Antibody Fv substitutions against a Rhodoblastus HPt domain

The binder covers a mostly helical face of an HPt domain-containing protein from Rhodoblastus, where a short loop adjoins a hydrophobic patch edged by charged and polar side chains. All structures and binding outcomes here are computed predictions, and none has been measured.

Target: MSLAHDEQNRSAPSCPIDLVHLSRQTMGDRALEHEVLALFERQASHIGGKLTTLETGADHVVRADLAHKLKGSARAVGAFAVAKAAENYEHSARAGLMRAMDSRQLQEALAEALGALRELNG

Starting Fv: VH: EVQLVESGGGLVQPGGSLRLSCAASGFTFSSYIIHWVRQAPGKGLEWVASINPSNGITSYADSVKGRFTISADTSKNTAYLQMNSLRAEDTAVYYCARGKISRSRRRSTDRGLDYWGQGTLVTVSS VL: DIQMTQSPSSLSASVGDRVTITCRASQSDFSFLAWYQQKPGKAPKLLIYSATNLQSGVPSRFSGSRSGTDFTLTISSLQPEDFATYYCQQRSLNPIFTFGQGTKVEIK

Predicted starting complex, target first:
Amino acid sequence: MSLAHDEQNRSAPSCPIDLVHLSRQTMGDRALEHEVLALFERQASHIGGKLTTLETGADHVVRADLAHKLKGSARAVGAFAVAKAAENYEHSARAGLMRAMDSRQLQEALAEALGALRELNG
Amino acid sequence: EVQLVESGGGLVQPGGSLRLSCAASGFTFSSYIIHWVRQAPGKGLEWVASINPSNGITSYADSVKGRFTISADTSKNTAYLQMNSLRAEDTAVYYCARGKISRSRRRSTDRGLDYWGQGTLVTVSS
Amino acid sequence: DIQMTQSPSSLSASVGDRVTITCRASQSDFSFLAWYQQKPGKAPKLLIYSATNLQSGVPSRFSGSRSGTDFTLTISSLQPEDFATYYCQQRSLNPIFTFGQGTKVEIK
């Protein structure tokens, strides 16, 4: 589990989607919450898949732009672990310094968030 | 026959307080989020605050946080904006508007602000 | 920091002209965008919601479109009653609401 690697964040319950944040953003409209979570699931799956298939340094601008988009979408719905991992990925990609750890951390955060979404929308 | 009627505007000194009311009729009040939007003279629209009367959830623009409080009384179909520590830059026409809450999970839930009141003027001046 | 950039701030046009107004949103994909018309001394009126949906009672000469983070309001054949100020309004999940600066459409 990715949380086992971050001792500084152990005090918080593990929740890939901050539902309090989402409820505030939607003003408690449960139908809107459902819709925006479904939209995020589709976009996160799409971007995650594209990043997995883009492995060359020649594509670093495309990878950075995709990570930037994922970061914004993740912050909007309260997927803050995904947003942080996407931010790290974006910074590395723009610098031309893609590390295997950045890719792994992003894919792990995505897997946790998408798994949680299946339980919430399921 | 939908109506939103703002009231409570007037002249107030800086540092003063004022309470605006938005009286709603012609629709199911709890099915809508109520918004306050203001417009300074000759300027554009600025969102101020929102409330979902059915669950009491509120949201505020950064420019008014800590000074303004939005509330609703569902028995009177009325929303209120309590404005404290008023400043000259709060001078504006204040509109209330409604945004429908979707009842269907299969359809889009965003409908914009489909009805607006005619506004009430707040002037903050020494 | 996430803001709507609305352009142009004003334009002059003649009756019958095709008019296009643009708003650029942040890169957030959950932006729900609406367009409003406001005449002097009157409250705003909703024209378009969710970027492309025409509000009931609004003439079909009004349309909205989206390309990425660029949103466009089009008036296909400007009428005398269309001289007004137009605002876009983004509803996002963070922040919840912002308005564009407005576009004043004036008679040429």

Binder residues carry H: or L: for the heavy or light chain, and unprefixed residues are the target's. Numbering is sequential along each chain. Each mutant is built on and compared with the template, the best design so far.

H:R105Y scores about level with the template, which stays. In CDR-H3, H:Arg105 lies against His34, whereas the tyrosine finds no lasting partner. The salt bridge from L:Asp29 to Lys69 also disappears, so neither contact seems decisive here.

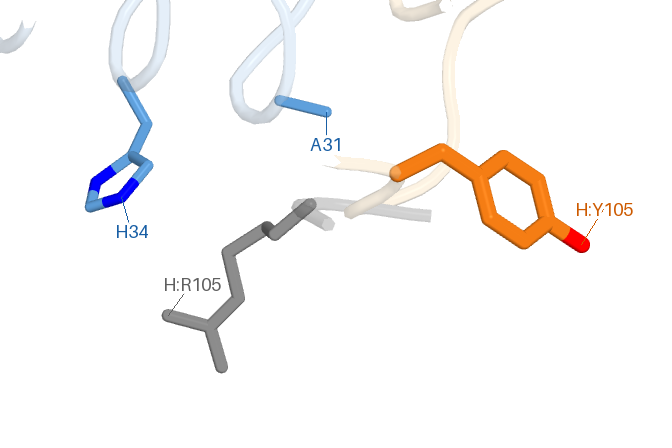
H:R105Y near Ala31 and His34, with the old side chain in gray, the new one in orange and target residues in blue. Only one of the repeated predictions is pictured each time, with dashes for its possible hydrogen bonds; only those that persist from model to model count as bonds in the text.

L:F32L with L:L93M is predicted to impair binding and is dropped. In CDR-L1, L:Phe32 covers the hydrophobic Leu32 and Val36, but the smaller leucine packs only against Glu35. In CDR-L3, methionine gains Thr26 while losing Val77 and the backbone hydrogen bond to Gln25. Poorer coverage of the hydrophobic patch may be the cost, though either substitution could be responsible.

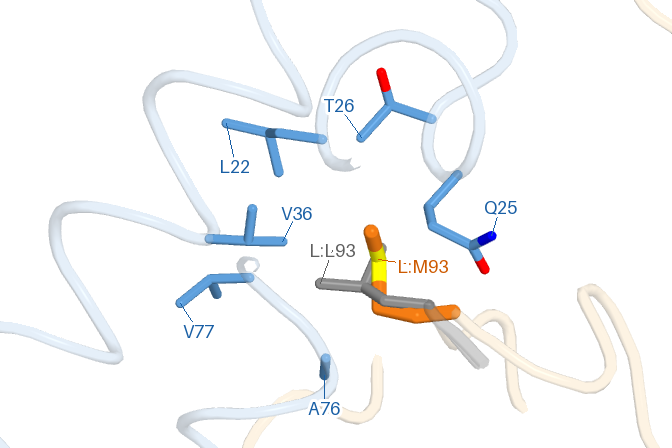
L:L93M among Gln25, Thr26, Val36, Ala76 and Val77.

The combination of H:N52F, L:S28D and L:L93F scores far below the template. In the template, H:Asn52 of CDR-H2 hydrogen-bonds to the Met27 backbone, L:Ser28 grazes Ala76, and L:Leu93 nestles against Val36, Ala76 and Val77. The mutant cannot be placed reliably on the target. Phenylalanine cannot replace the asparagine's hydrogen bond and may crowd either site, but the cause is unresolved.

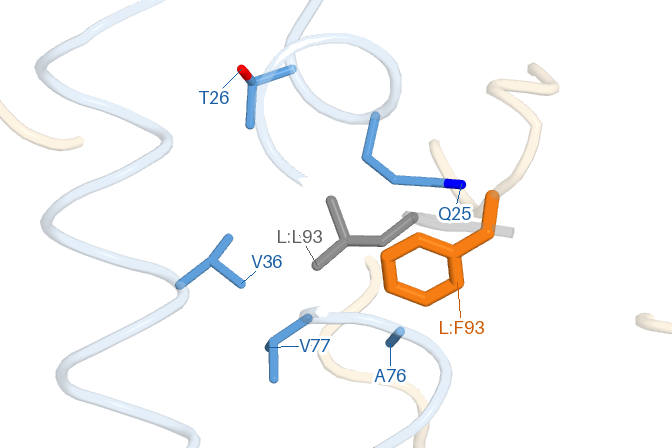
L:L93F with Gln25, Thr26, Val36, Ala76 and Val77.

H:I33W is expected to hurt badly. H:Ile33, in CDR-H1, packs against Met27 in the target's loop, and with tryptophan there the model finds no convincing binding mode. The indole is probably too large for the space around the methionine.

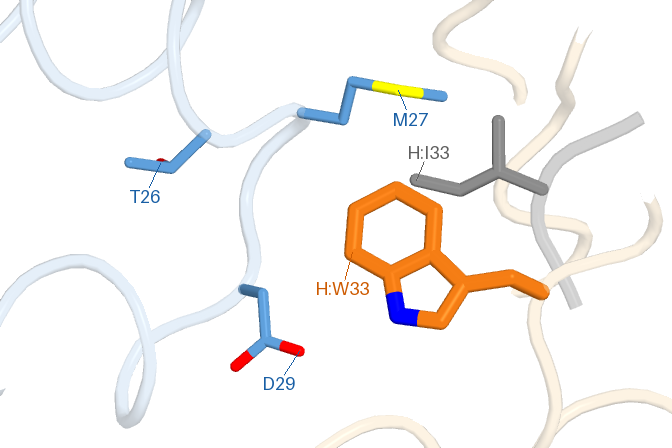
H:I33W beside Thr26, Met27 and Asp29.

Pairing H:I33W with H:N52A also underperforms by a wide margin in silico. Both original residues contact Met27, and the placement of the mutant is again uncertain. Any room freed by alanine does not rescue the tryptophan, and the asparagine's hydrogen-bonding group is gone too.

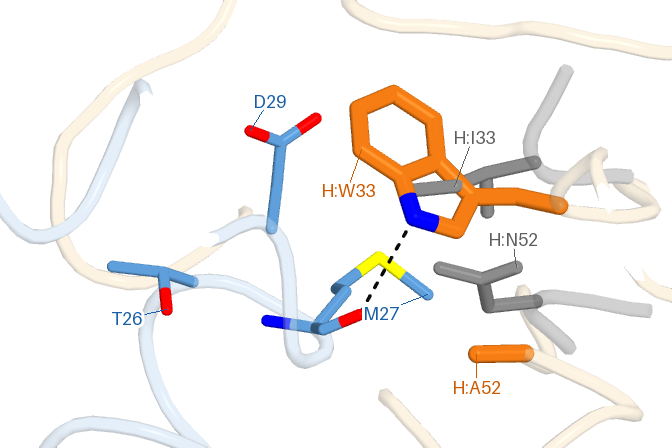
H:I33W and H:N52A around Thr26, Met27 and Asp29.

H:I101V, H:S108P and L:F32W together are predicted to improve binding and become the template. In CDR-H3, valine keeps the isoleucine's contact with Asp29, and proline brushes Ala31 where serine brushed Glu35. L:Trp32 still covers Leu32 and Val36 and now also packs against and hydrogen-bonds to Glu35. An indole, with its broad face and NH donor, suits this border between hydrophobic and acidic surface, although this mutant cannot apportion the credit.

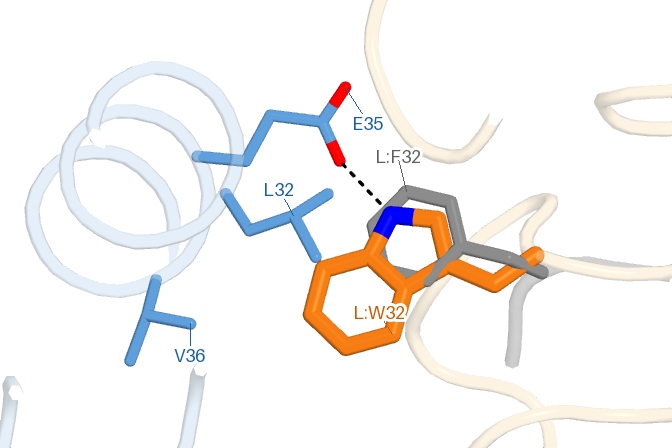
L:F32W with Leu32, Glu35 and Val36, the old binder overlaid on the new pose.

H:D110Y with L:R91P is computed to be strongly unfavorable. L:Arg91, in CDR-L3, hydrogen-bonds to the Thr26 backbone and packs against Leu32, which proline only skims. Tyrosine loses the aspartate's faint contact with Leu32, and the binder shifts on the target. The lost hydrogen bond or a reshaped loop could be to blame.

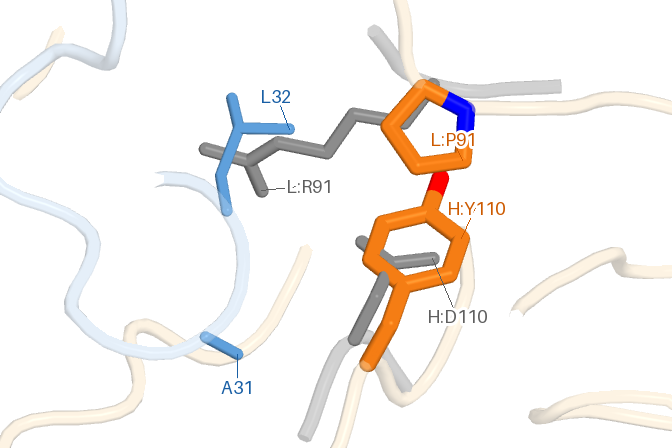
L:R91P and H:D110Y near Ala31 and Leu32, the old binder overlaid on the new pose.

H:S104D is computed to be roughly neutral and is not kept. Serine and aspartate alike only graze Arg30 and Ala31 from CDR-H3, and the new negative charge forms no salt bridge with the arginine.

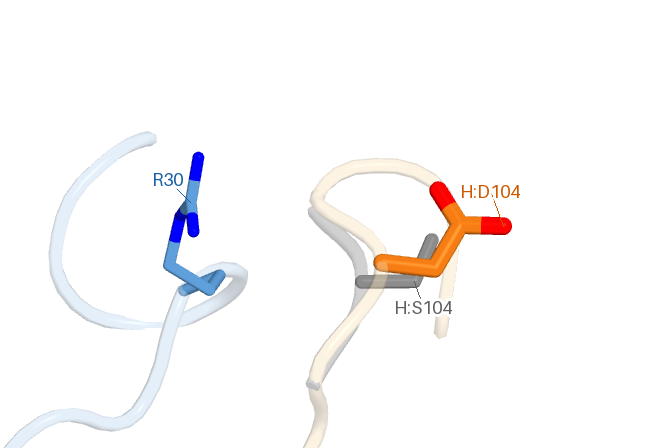
H:S104D near Arg30.

L:S31I outperforms the template in silico and replaces it. Neither side chain at this CDR-L1 position makes stable contact with the target. Elsewhere, H:Arg105 gains a hydrogen bond to His34, H:Arg107 packs against Glu35 and the H:Thr109 backbone bonds to Glu35, while H:Ser102 loses its bonds to Asp29 and Arg30. The benefit appears indirect, and the contacts do not show how it arises.

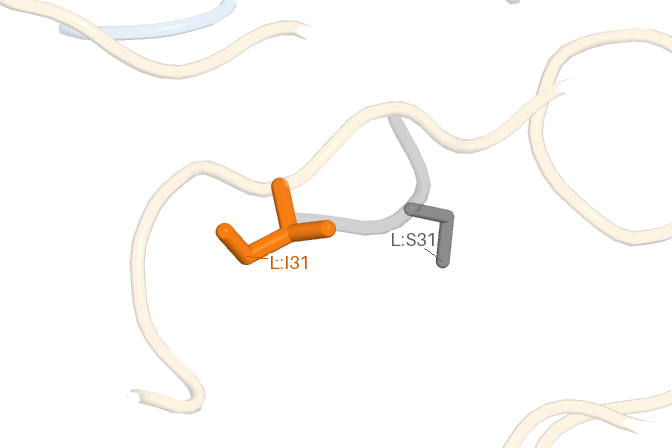
L:S31I, the old binder overlaid on the new pose, with no target residue close enough to draw.

H:S104Q, L:R91K and L:P95L jointly score well below the template. Glutamine, like serine, hardly reaches Ala31. Lysine keeps a light touch on Leu32 but loses the arginine's slight contacts with Gln25, Thr26 and Met27. Leucine packs against Gln25 and Met27 as proline does, while CDR-H3 loses hydrogen bonds to His34 and Glu35. These changes single out no cause.

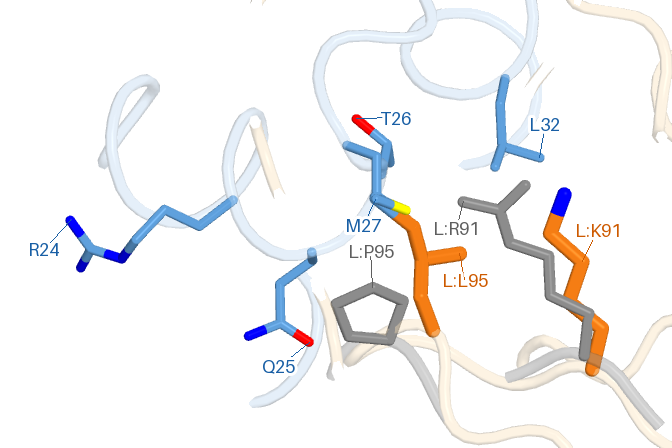
L:P95L and L:R91K with Arg24, Gln25, Thr26, Met27 and Leu32.

L:P95F is predicted to impair binding severely. Phenylalanine keeps the proline's contact with Met27 but trades Gln25 for Leu32, and L:Phe30 comes away from Val36. Since the leucine mutant also fares poorly, the compact, rigid proline may hold CDR-L3 in a shape that fits this surface.

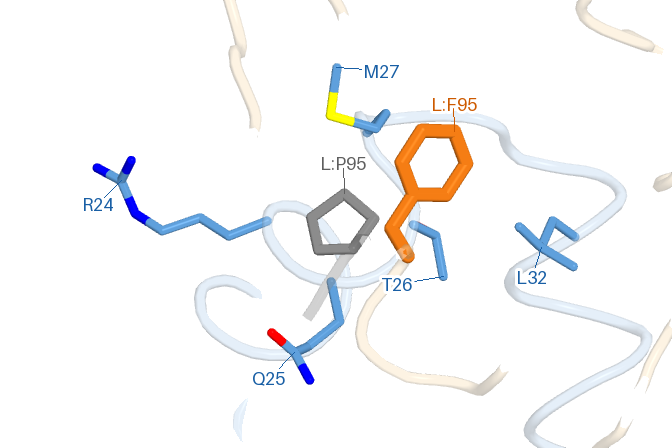
L:P95F with Arg24, Gln25, Thr26, Met27 and Leu32.

H:N55V is expected to make little difference, and the template stands. In CDR-H2, H:Asn55 hydrogen-bonds to the Met27 backbone, whereas valine merely brushes Met27 and Gly28. That bond seems dispensable, perhaps because water competes for it.

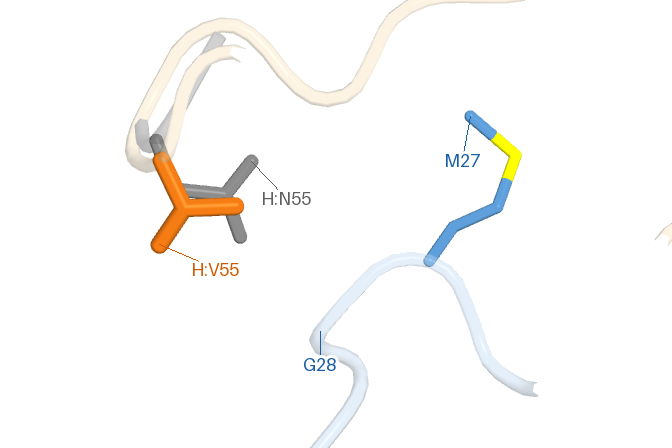
H:N55V beside Met27 and Gly28.

L:W32Y is computed to be highly unfavorable. Tyrosine still packs against Leu32 and Glu35 but lacks the tryptophan's Val36 contact and hydrogen bond to Glu35. The L:Asp29 salt bridge to Lys69 and the L:Asn94 backbone bond to Gln25 also go. This lone substitution shows that tryptophan matters in this template, probably because its size and donor geometry let it reach Val36 and Glu35 together.

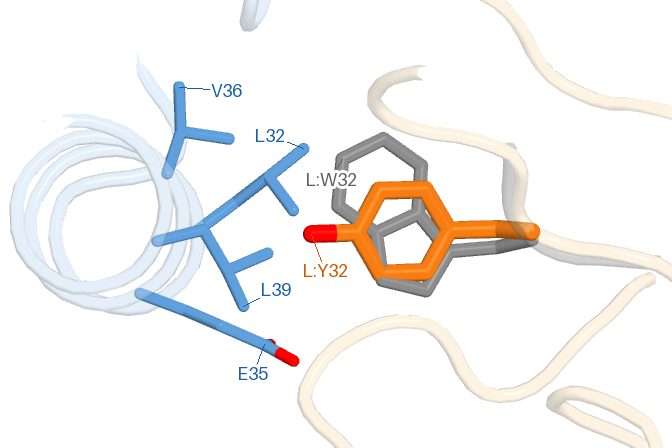
L:W32Y with Leu32, Glu35, Val36 and Leu39.

L:F30G, L:W32F and L:F97Y together are expected to hurt greatly. L:Phe30, in CDR-L1, covers Val36, Leu39, Ser73, Ala76 and Val77, while glycine just grazes Glu35. L:Phe32 picks up Ala31 but loses Val36 and the Glu35 hydrogen bond. Neither residue at L:97 holds a contact. The binder moves, plausibly because CDR-L1 has let go of the hydrophobic patch.

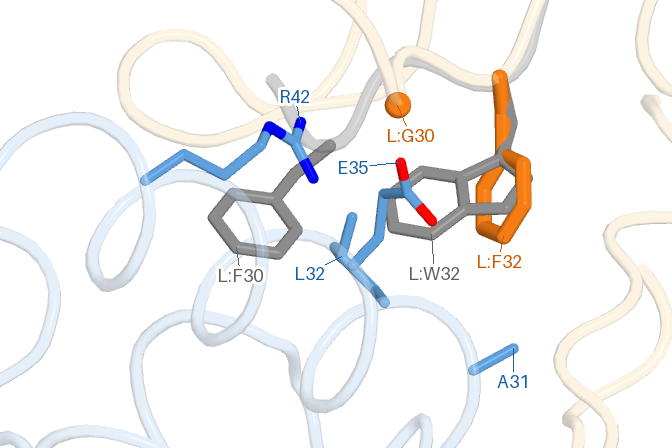
L:W32F and L:F30G with Ala31, Leu32, Glu35 and Arg42, the old binder overlaid on the new pose.

H:S104R scores on a par with the template and is left out. Arginine, like serine, only skims Ala31, and several CDR-H3 contacts with His34 and Glu35 vanish at no evident cost. With either charge tolerated, H:104 looks peripheral.

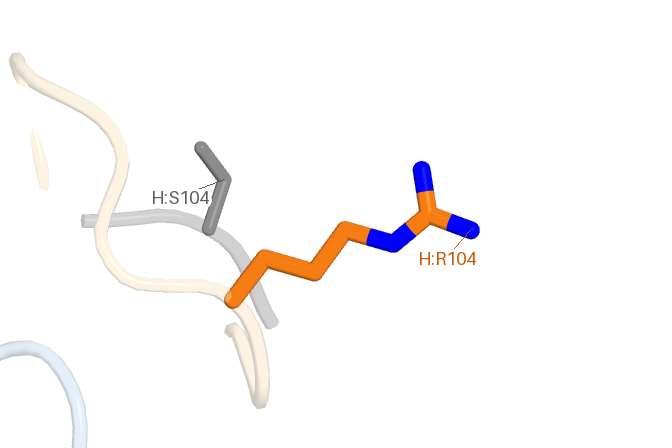
H:S104R, with no target residue close enough to draw.

H:I33L with L:N94P is predicted to improve binding and is carried forward. Leucine packs against Met27 as isoleucine does. In CDR-L3, proline gives up the asparagine's backbone hydrogen bond to Gln25 and touches it only lightly. A better fit around Met27 or a stiffer loop might compensate, but the contacts do not explain the gain or separate the substitutions.

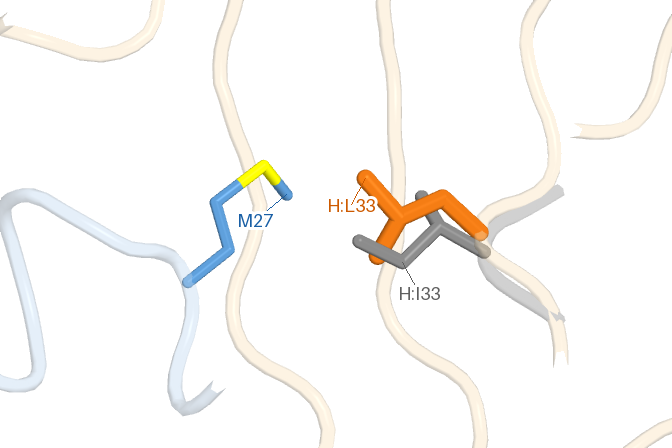
H:I33L beside Met27.

The best design overall carries H:I33L, H:I101V, H:S108P, L:S31I, L:F32W and L:N94P. It scores far above the starting Fv, and its interface is modelled with confidence.

Final Fv: VH: EVQLVESGGGLVQPGGSLRLSCAASGFTFSSYLIHWVRQAPGKGLEWVASINPSNGITSYADSVKGRFTISADTSKNTAYLQMNSLRAEDTAVYYCARGKVSRSRRRPTDRGLDYWGQGTLVTVSS VL: DIQMTQSPSSLSASVGDRVTITCRASQSDFIWLAWYQQKPGKAPKLLIYSATNLQSGVPSRFSGSRSGTDFTLTISSLQPEDFATYYCQQRSLPPIFTFGQGTKVEIK

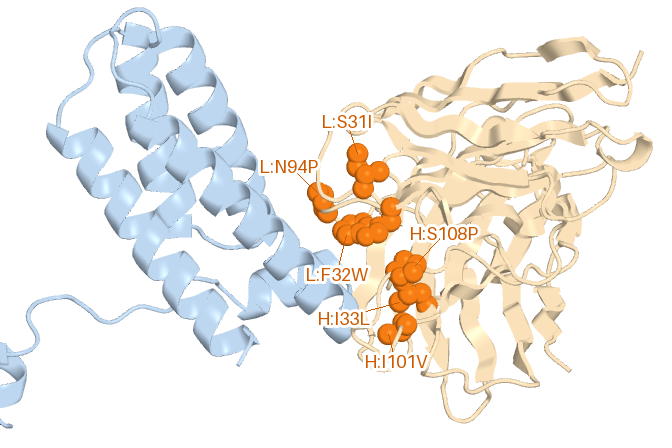
The final complex, with the target in pale blue, the binder in pale orange and side chains that differ from the start as orange spheres.

The predictions favor a binder that surrounds Met27 and covers the hydrophobic patch around Val36. At Met27, they favor a medium-sized aliphatic residue at H:33 and proline at L:95, with H:Asn52 bonding to the target backbone. On the patch, they favor tryptophan at L:32, spanning Leu32, Val36 and Glu35. The best design also keeps L:Phe30 and L:Leu93 on the patch and L:Arg91 at Thr26, though these were changed only in combinations. Polar contacts at the rim include L:Asp29 with Gln43 and Lys69, and H:Arg107 and H:Thr109 with Glu35. H:55, H:104 and H:105 tolerate change without predicted gain. The substitutions to avoid are tryptophan at H:33, a bulky replacement for L:Pro95, and a smaller side chain in place of L:Trp32.